Engineer: The target is a MerR family transcriptional regulator from the Bacteroidota/Chlorobiota group: MPYKEREISKKYYSIGEVAEKLDLNTSLIRFWESEFEILNPKKNKKGLRKYTQKDIEIIEKIYHLLKKQGFTIDGAKKAFKRKEETDSETFQSQLENIKNRLLEIRKKI

The starting nanobody, numbered sequentially, is: EVQLLESGGGEVQPGGSLRLSCAASGFTVGTSVVHWYRQAPGKQREWVSTILSDGSPLYASSVKGRFTISRDNAKNTLYLQMSSLRAEDTAVYYCAKPSDDPDDEKDTVYWGQGTLVTVKP

Backbone model:
């Protein structure tokens, strides 16, 4: 994914910032929230989404499963459920690996 | 204003085929993420298929291998080619586009009026 300049010190990101950062449509992010229970960002008083870095990593994992590994949405949902049931440490390691790869791409840009 | 108009529904025998169309205005299909949903009588609306902005398709497991989503950017139109139809595919089919406005507080989704597909038993 192409990558905008770093603002990694922010605690929360808007949907527009996430979409721009990941080069995705906001409508796709909204759709994934409706399909994937693990992606459940908090909302502010106006009802606008607040994404954490963890939420961004979940979005990147969804993208990877669907686009790179060829999962169906149902297959990707099952992959998240299996990881919750077996080993949360293994799941966190996979998320950190995706994060590290994203940071590596940002350095080269 | 975003508008979506489905067409191409009808009655078919099991194993038959239909092609649904979704004519869009107010946005560019060729750079958007657009979805097909369906709703059978008495059931909740169910996601069917999505075309991503780069043209890549996604499918629900229940339709993968039988349905093909595509688009014609010159006509600004989304398609769903349905084959090997089954009784459980009977539903009203809708195209849908969630808002791309990051400031949309209401999570607006633009829906068409739907087109009925009936697969006779």
């Amino acid at each position: 994914m192409p990558y905008k300049e770093r603002e990694i010190s922010k605690k929360y990101y808007s949907i527009g910032e996430v979409a721009e950062k990941l080069d995705l449509n906001t409508s796709l992010i909204r759709f994934w929230e409706s399909e994937f229970e693990i992606l459940n960002p908090k909302k502010n008083k106006k009802g606008l989404r607040k994404y954490t870095q963890k939420d961004i990593e979940i979005i990147e994992k969804i993208y990877h499963l669907l686009k790179k590994q060829g999962f169906t949405i149902d297959g990707a949902k099952k992959a998240f459920k299996r990881k919750e049931e077996t080993d949360s440490e293994t799941f966190q390691s996979q998320l950190e690996n995706i994060k590290n790869r994203l940071l590596e791409i940002r350095k080269k840009i | 204003e975003v508008q979506l108009l489905e067409s191409g529904g009808g009655e078919v025998q099991p194993g038959g085929s239909l092609r649904l169309s979704c004519a869009a205005s107010g946005f560019t299909v060729g750079t958007s993420v657009v979805h097909w949903y369906r709703q059978a009588p008495g059931k909740q609306r169910e996601w069917v298929s999505t075309i991503l902005s780069d043209g890549s398709p996604l499918y629900a497991s229940s339709v993968k291998g039988r349905f093909t989503i595509s688009r014609d950017n010159a006509k600004n139109t989304l398609y769903l080619q349905m084959s090997s139809l089954r009784a459980e595919d009977t539903a009203v089919y809708y195209c849908a586009k969630p808002s791309d406005d990051p400031d949309d507080e209401k999570d607006t989704v633009y829906w068409g009026q739907g087109t009925l597909v009936t697969v006779k038993p």

Every structure and binding outcome here comes from computation rather than measurement.

What does V33S do in the binder's CDR1?

Analyst: It scores about level with the starting design, which remains the incumbent. V33 rests against the target's N25 and L28. Serine keeps the L28 contact, hydrogen-bonds to N25 and makes a backbone hydrogen bond to target S27, while binder P98 gains contact with target R30. The new bonds may simply offset the loss of valine's nonpolar surface.

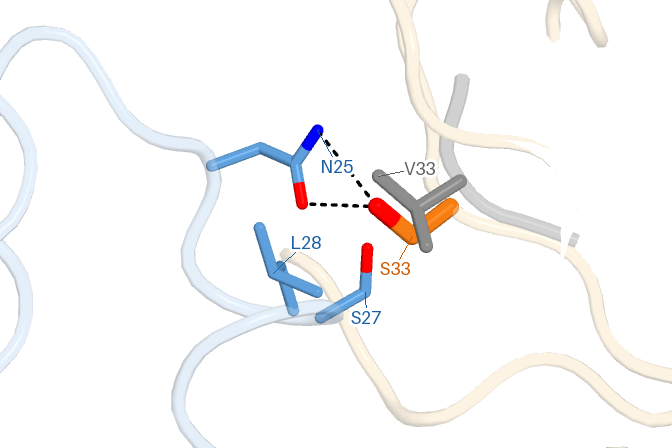
V33S is shown with the old side chain in gray, the new one in orange and target residues N25, S27 and L28 in blue. Only one of the repeated predictions is pictured each time, with dashes for its possible hydrogen bonds; some don't hold up in repeat predictions, and the text doesn't count them.

Engineer: What about P102Y in CDR3?

Analyst: That variant is predicted to bind more weakly. P102 lies against the target's G16, but the tyrosine variant cannot be placed reliably, so its contacts offer no explanation.

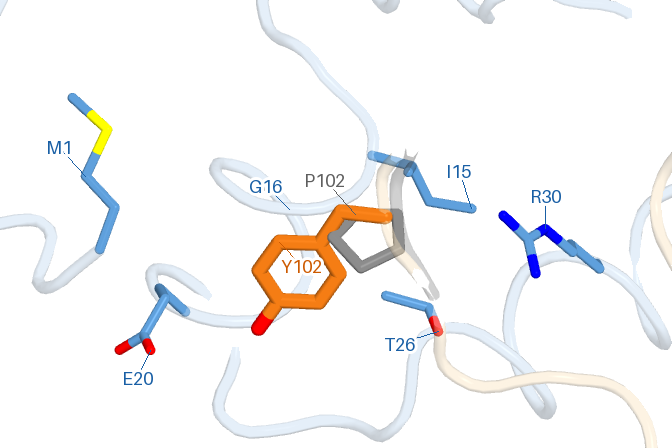
P102Y is shown with target residues including I15, G16, T26 and R30.

Engineer: And E105D, in the same loop?

Analyst: Predicted binding is essentially unchanged, so E105 stays. Glutamate touches K46 and L48 in a target loop, whereas the shorter aspartate meets G47. Binder D104 gains a backbone hydrogen bond to target R30, and binder P102 loses its contact with target G16. Either acid seems to suit this lysine-rich loop.

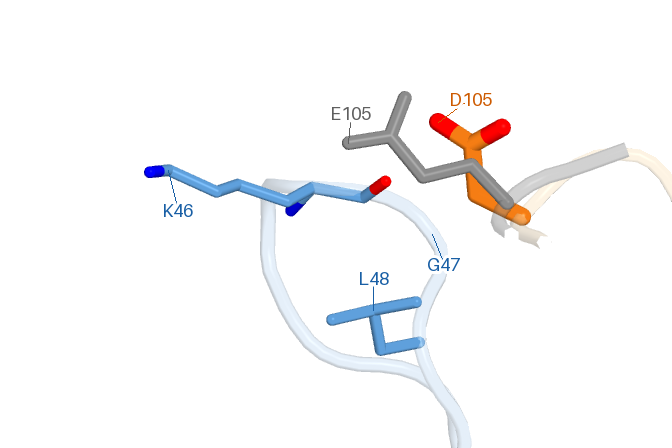
E105D is shown beside the target's K46, G47 and L48.

Engineer: How does S56T in CDR2 fare?

Analyst: It scores about the same as the incumbent and is not kept. Serine hydrogen-bonds to K67 on a target helix, while threonine, with its extra methyl group, leans against that lysine instead. The trade appears even.

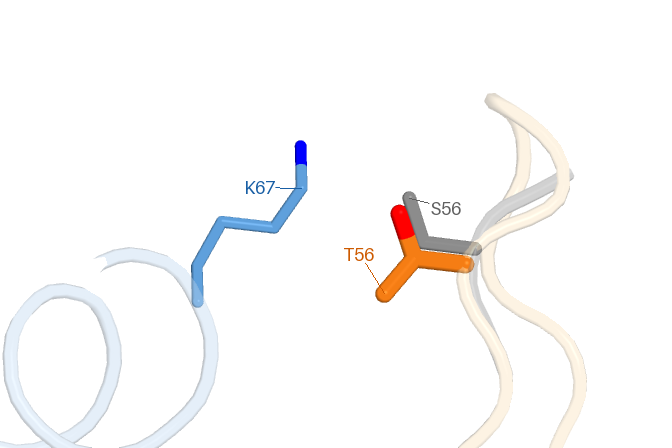
S56T is shown next to the target's K67.

Engineer: Back in CDR1, what does V33Y do?

Analyst: The calculation disfavors it. Valine fits against the target's N25 and L28, and no dependable binding arrangement emerges with tyrosine. Since serine is tolerated, the ring may be too large for the site, though that is only an inference.

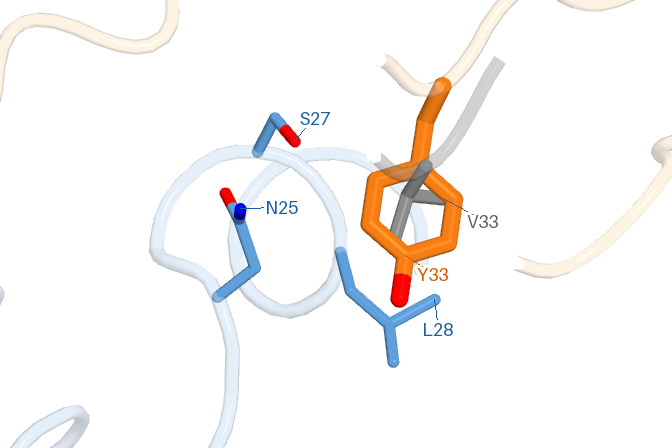
V33Y is shown with the target's N25, S27 and L28.

Engineer: What happens with S56F in CDR2?

Analyst: It is predicted to bind far more tightly and becomes the incumbent. Phenylalanine gives up serine's hydrogen bond to target K67 and lies against that residue instead. Lysine has a long hydrocarbon stem, which a ring can plausibly cover better than serine or threonine can. Elsewhere, binder T31 and D104 gain backbone hydrogen bonds to target N25 and R30, respectively, while binder P102 loses its close contact with target G16.

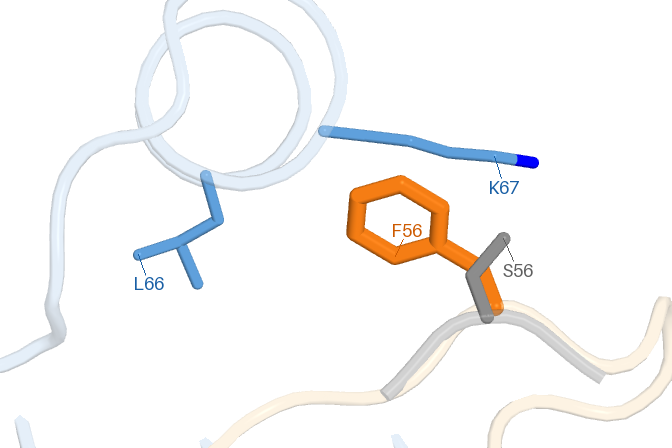
S56F is shown beside the target's L66 and K67.

Engineer: With F56 in place, what does P102D do in CDR3?

Analyst: This mutation is predicted to impair binding. Proline and aspartate both only graze the target around I15, G16, T26, R30 and L48, but binder S99 loses its backbone hydrogen bond to target R30. Proline's rigid backbone may help hold its neighbors in position.

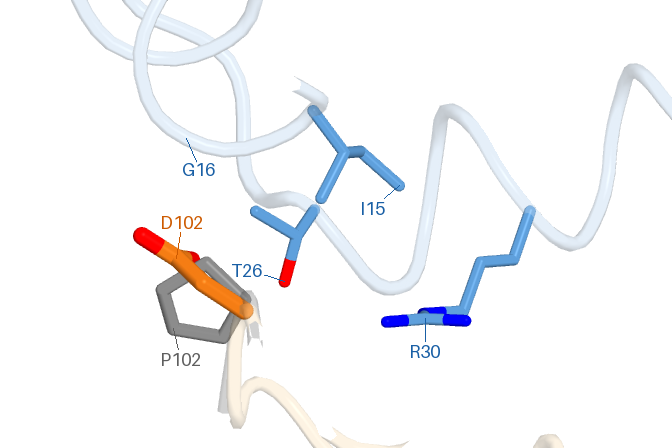
P102D is shown with the target's I15, G16, T26 and R30.

Engineer: And T31D in CDR1?

Analyst: The calculation has no real preference, so T31 stays. Both residues hydrogen-bond to target N25 through the backbone, which may be why the side chain matters little. A new hydrogen bond from binder K64 to the backbone of target G70 brings no evident advantage.

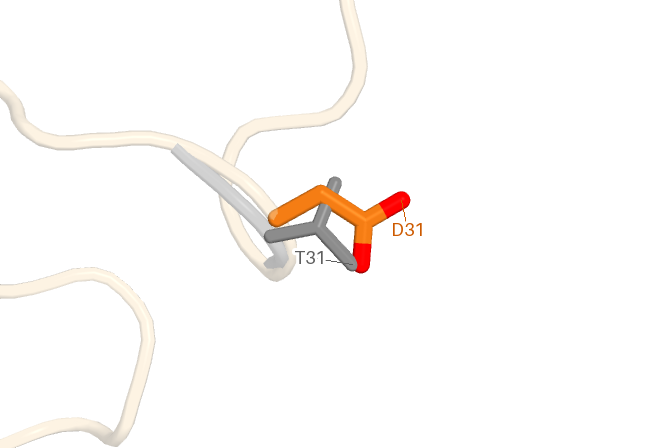
T31D is shown with no target residue near enough to be drawn.

Engineer: What does D54S do in CDR2?

Analyst: It scores below the incumbent. Aspartate forms a salt bridge with the target's K67, and serine replaces that with a hydrogen bond. The lysine's positive tip seems to prefer a negative partner over a merely polar one.

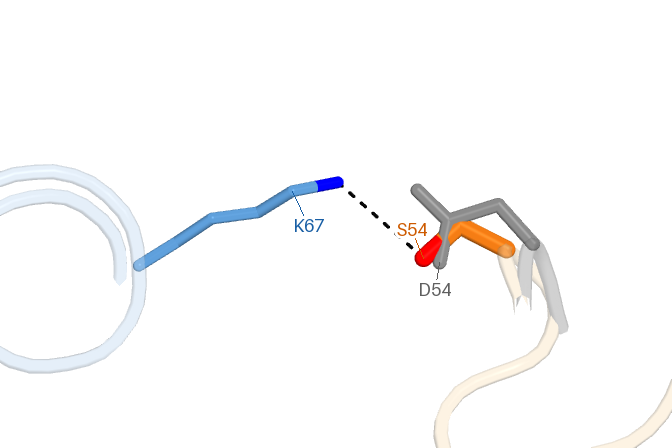
D54S is shown beside the target's K67.

Engineer: How about P102S in CDR3?

Analyst: Serine is computed to be unfavorable. Like proline it hardly reaches the target, brushing only I15 and T26. The losses lie elsewhere: binder T31 and D104 give up their backbone hydrogen bonds to target N25 and R30, and binder D100 loses its bond to the backbone of target T26. That fits a role for proline in shaping the loop.

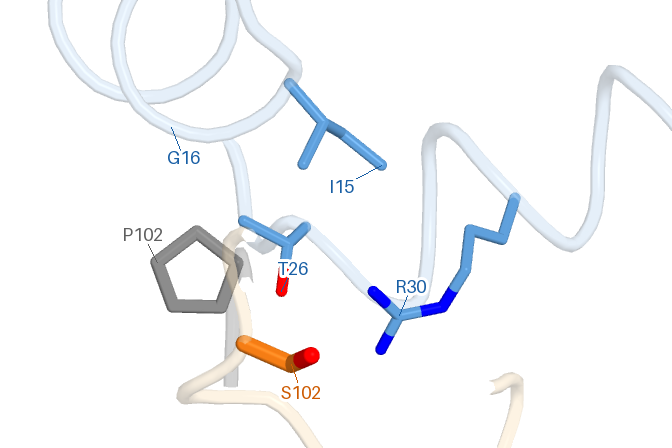
P102S is shown with the target's I15, G16, T26 and R30.

Engineer: What is the effect of F56A in CDR2?

Analyst: The variant is predicted to bind far more weakly. Alanine scarcely reaches target K67, where the ring makes close contact, and binder S99 and D104 lose their backbone hydrogen bonds to target R30. Together with serine and threonine, this suggests that position 56 benefits from a broad surface that small side chains cannot supply.

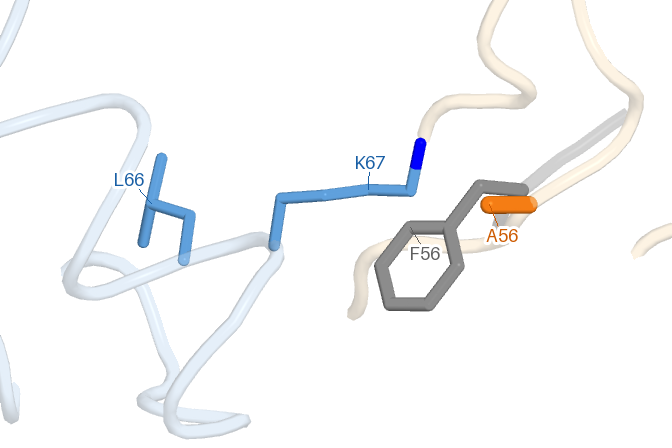
F56A is shown next to the target's L66 and K67.

Engineer: And D100N in CDR3?

Analyst: It scores far below the incumbent. D100 hydrogen-bonds to the side chains and backbone of the target's T26 and S27. With asparagine, the nanobody binds in a different modelled orientation, and N100 bonds to target Q69 instead. T26 and S27 begin a helix, where exposed backbone NH groups generally welcome a negative charge, so a neutral amide may be a poor substitute despite its similar shape.

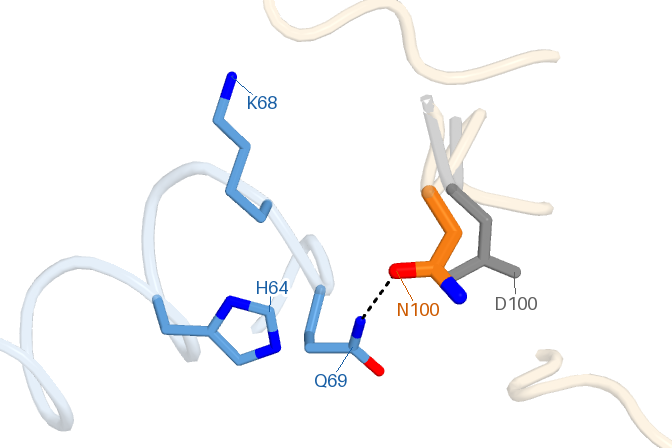
D100N is shown with the old binder laid onto the new pose, near the target's H64, K68 and Q69.

Engineer: What does P102H do in that loop?

Analyst: It is disfavored by the calculation. Histidine settles against the target's G16 and T26, which proline only skims, and binder K64 gains a hydrogen bond to the backbone of target G70. These added contacts don't explain the result. Tyrosine, aspartate, serine and histidine all score below proline, which points to its backbone constraint as the likely common factor.

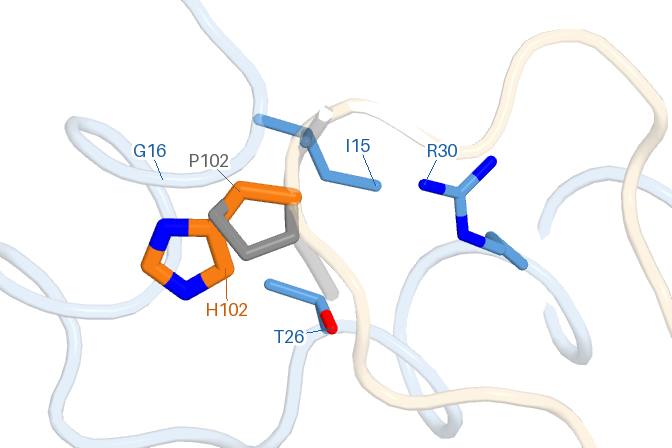
P102H is shown with the target's I15, G16, T26 and R30.

Engineer: How does E105W in CDR3 fare?

Analyst: It is predicted to impair binding severely. Glutamate rests against target L48, whereas tryptophan finds no consistent partner and the nanobody docks differently. Since aspartate is tolerated, the cause could be added bulk, lost charge or both.

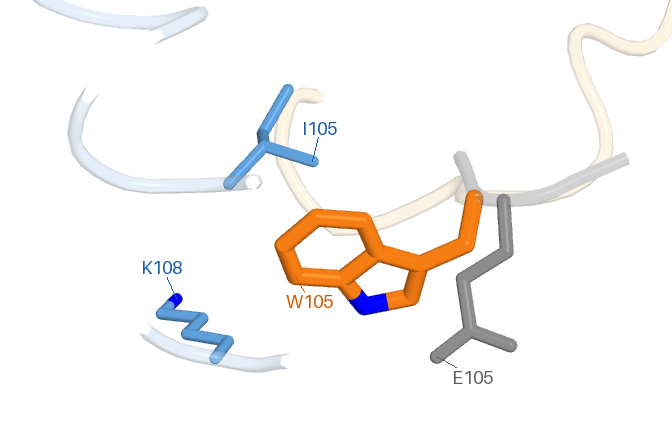
E105W is shown with the old binder laid onto the new pose, near the target's I105 and K108.

Engineer: What about P98F, near the start of CDR3?

Analyst: This mutation is predicted to improve binding, and it joins F56 in the new incumbent. Proline contacts the target's S27, while phenylalanine also reaches R30, F31 and S34 along the same helix. Covering more of that face, including the aromatic F31, seems to outweigh the loss of a hydrogen bond from binder D100 to the backbone of target T26.

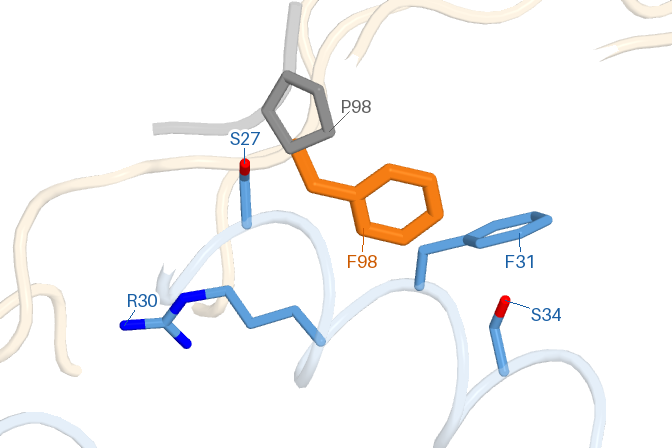
P98F is shown beside the target's S27, R30, F31 and S34.

Engineer: And D100E, just along the loop?

Analyst: It scores on a par with the incumbent, so D100 stays. Aspartate hydrogen-bonds to the target's T26 and S27. Glutamate bonds to the backbone of both and to the side chains of target N25 and S27, and it also leans on S27. Set beside asparagine, this suggests that charge matters more here than exact length.

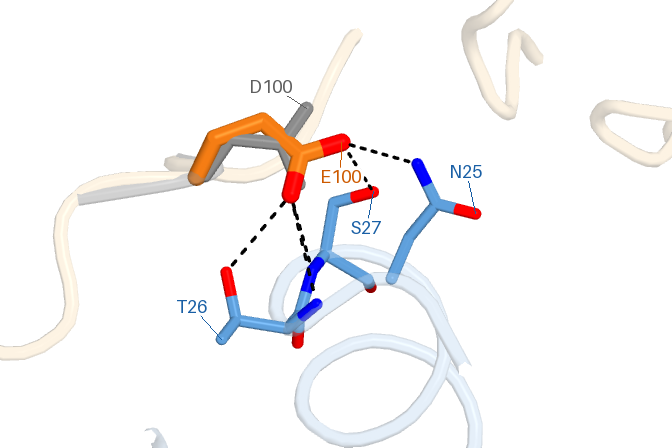
D100E is shown with the target's N25, T26 and S27.

Engineer: What does D104Y do in CDR3?

Analyst: The variant is predicted to bind more weakly and is not kept. Both the incumbent's aspartate and the tyrosine make only glancing contact with the target's R30 and L48, so the contacts don't account for it. Losing a negative charge near an arginine is one possibility.

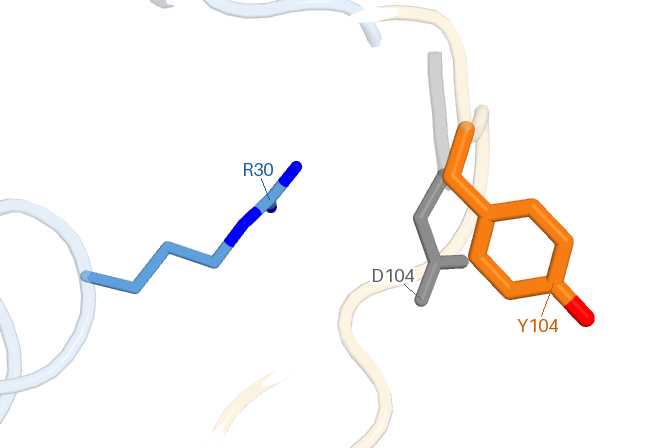
D104Y is shown next to the target's R30.

Engineer: Which design comes out best overall?

Analyst: The one carrying S56F and P98F, which scores far above the starting nanobody and has a confidently predicted interface: EVQLLESGGGEVQPGGSLRLSCAASGFTVGTSVVHWYRQAPGKQREWVSTILSDGFPLYASSVKGRFTISRDNAKNTLYLQMSSLRAEDTAVYYCAKFSDDPDDEKDTVYWGQGTLVTVKP

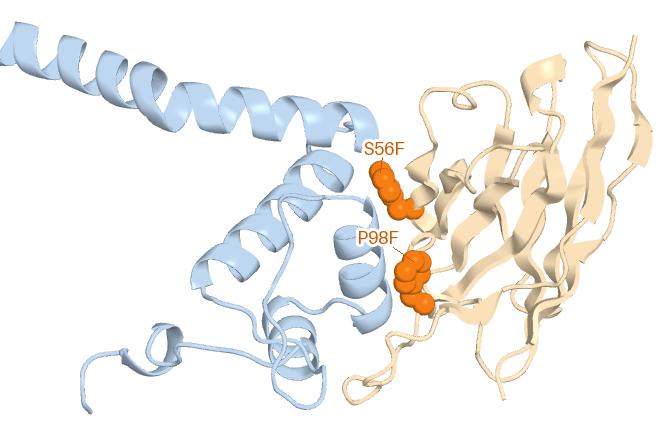
The whole final complex is shown with the target in pale blue, the binder in pale orange and the side chains introduced by S56F and P98F as orange spheres.

Engineer: So what does this target want from a binder?

Analyst: The predictions favor aromatic side chains against its helices: binder F56 on target K67, and binder F98 along target S27, R30, F31 and S34. They also favor well-placed acids, with binder D54 pairing with target K67, and aspartate or glutamate at binder position 100 meeting the helix start at target T26 and S27. Either acid suits binder position 105, and a modest side chain such as valine or serine suits position 33.

The modelled interface also rests on binder H35, W47, L52 and L58, which cover the target's nonpolar L28, F31, L66 and I73, and on binder D107, which forms salt bridges with target R30, K43 and R49. No variant tests those binder positions.

On the binder, the predictions argue against replacing P102, removing the charge at 54 or 100, shrinking F56, or putting large aromatics at 33, 104 or 105. They favor a ring where it can lie along the target while the acidic contacts and the shape of CDR3 are largely preserved.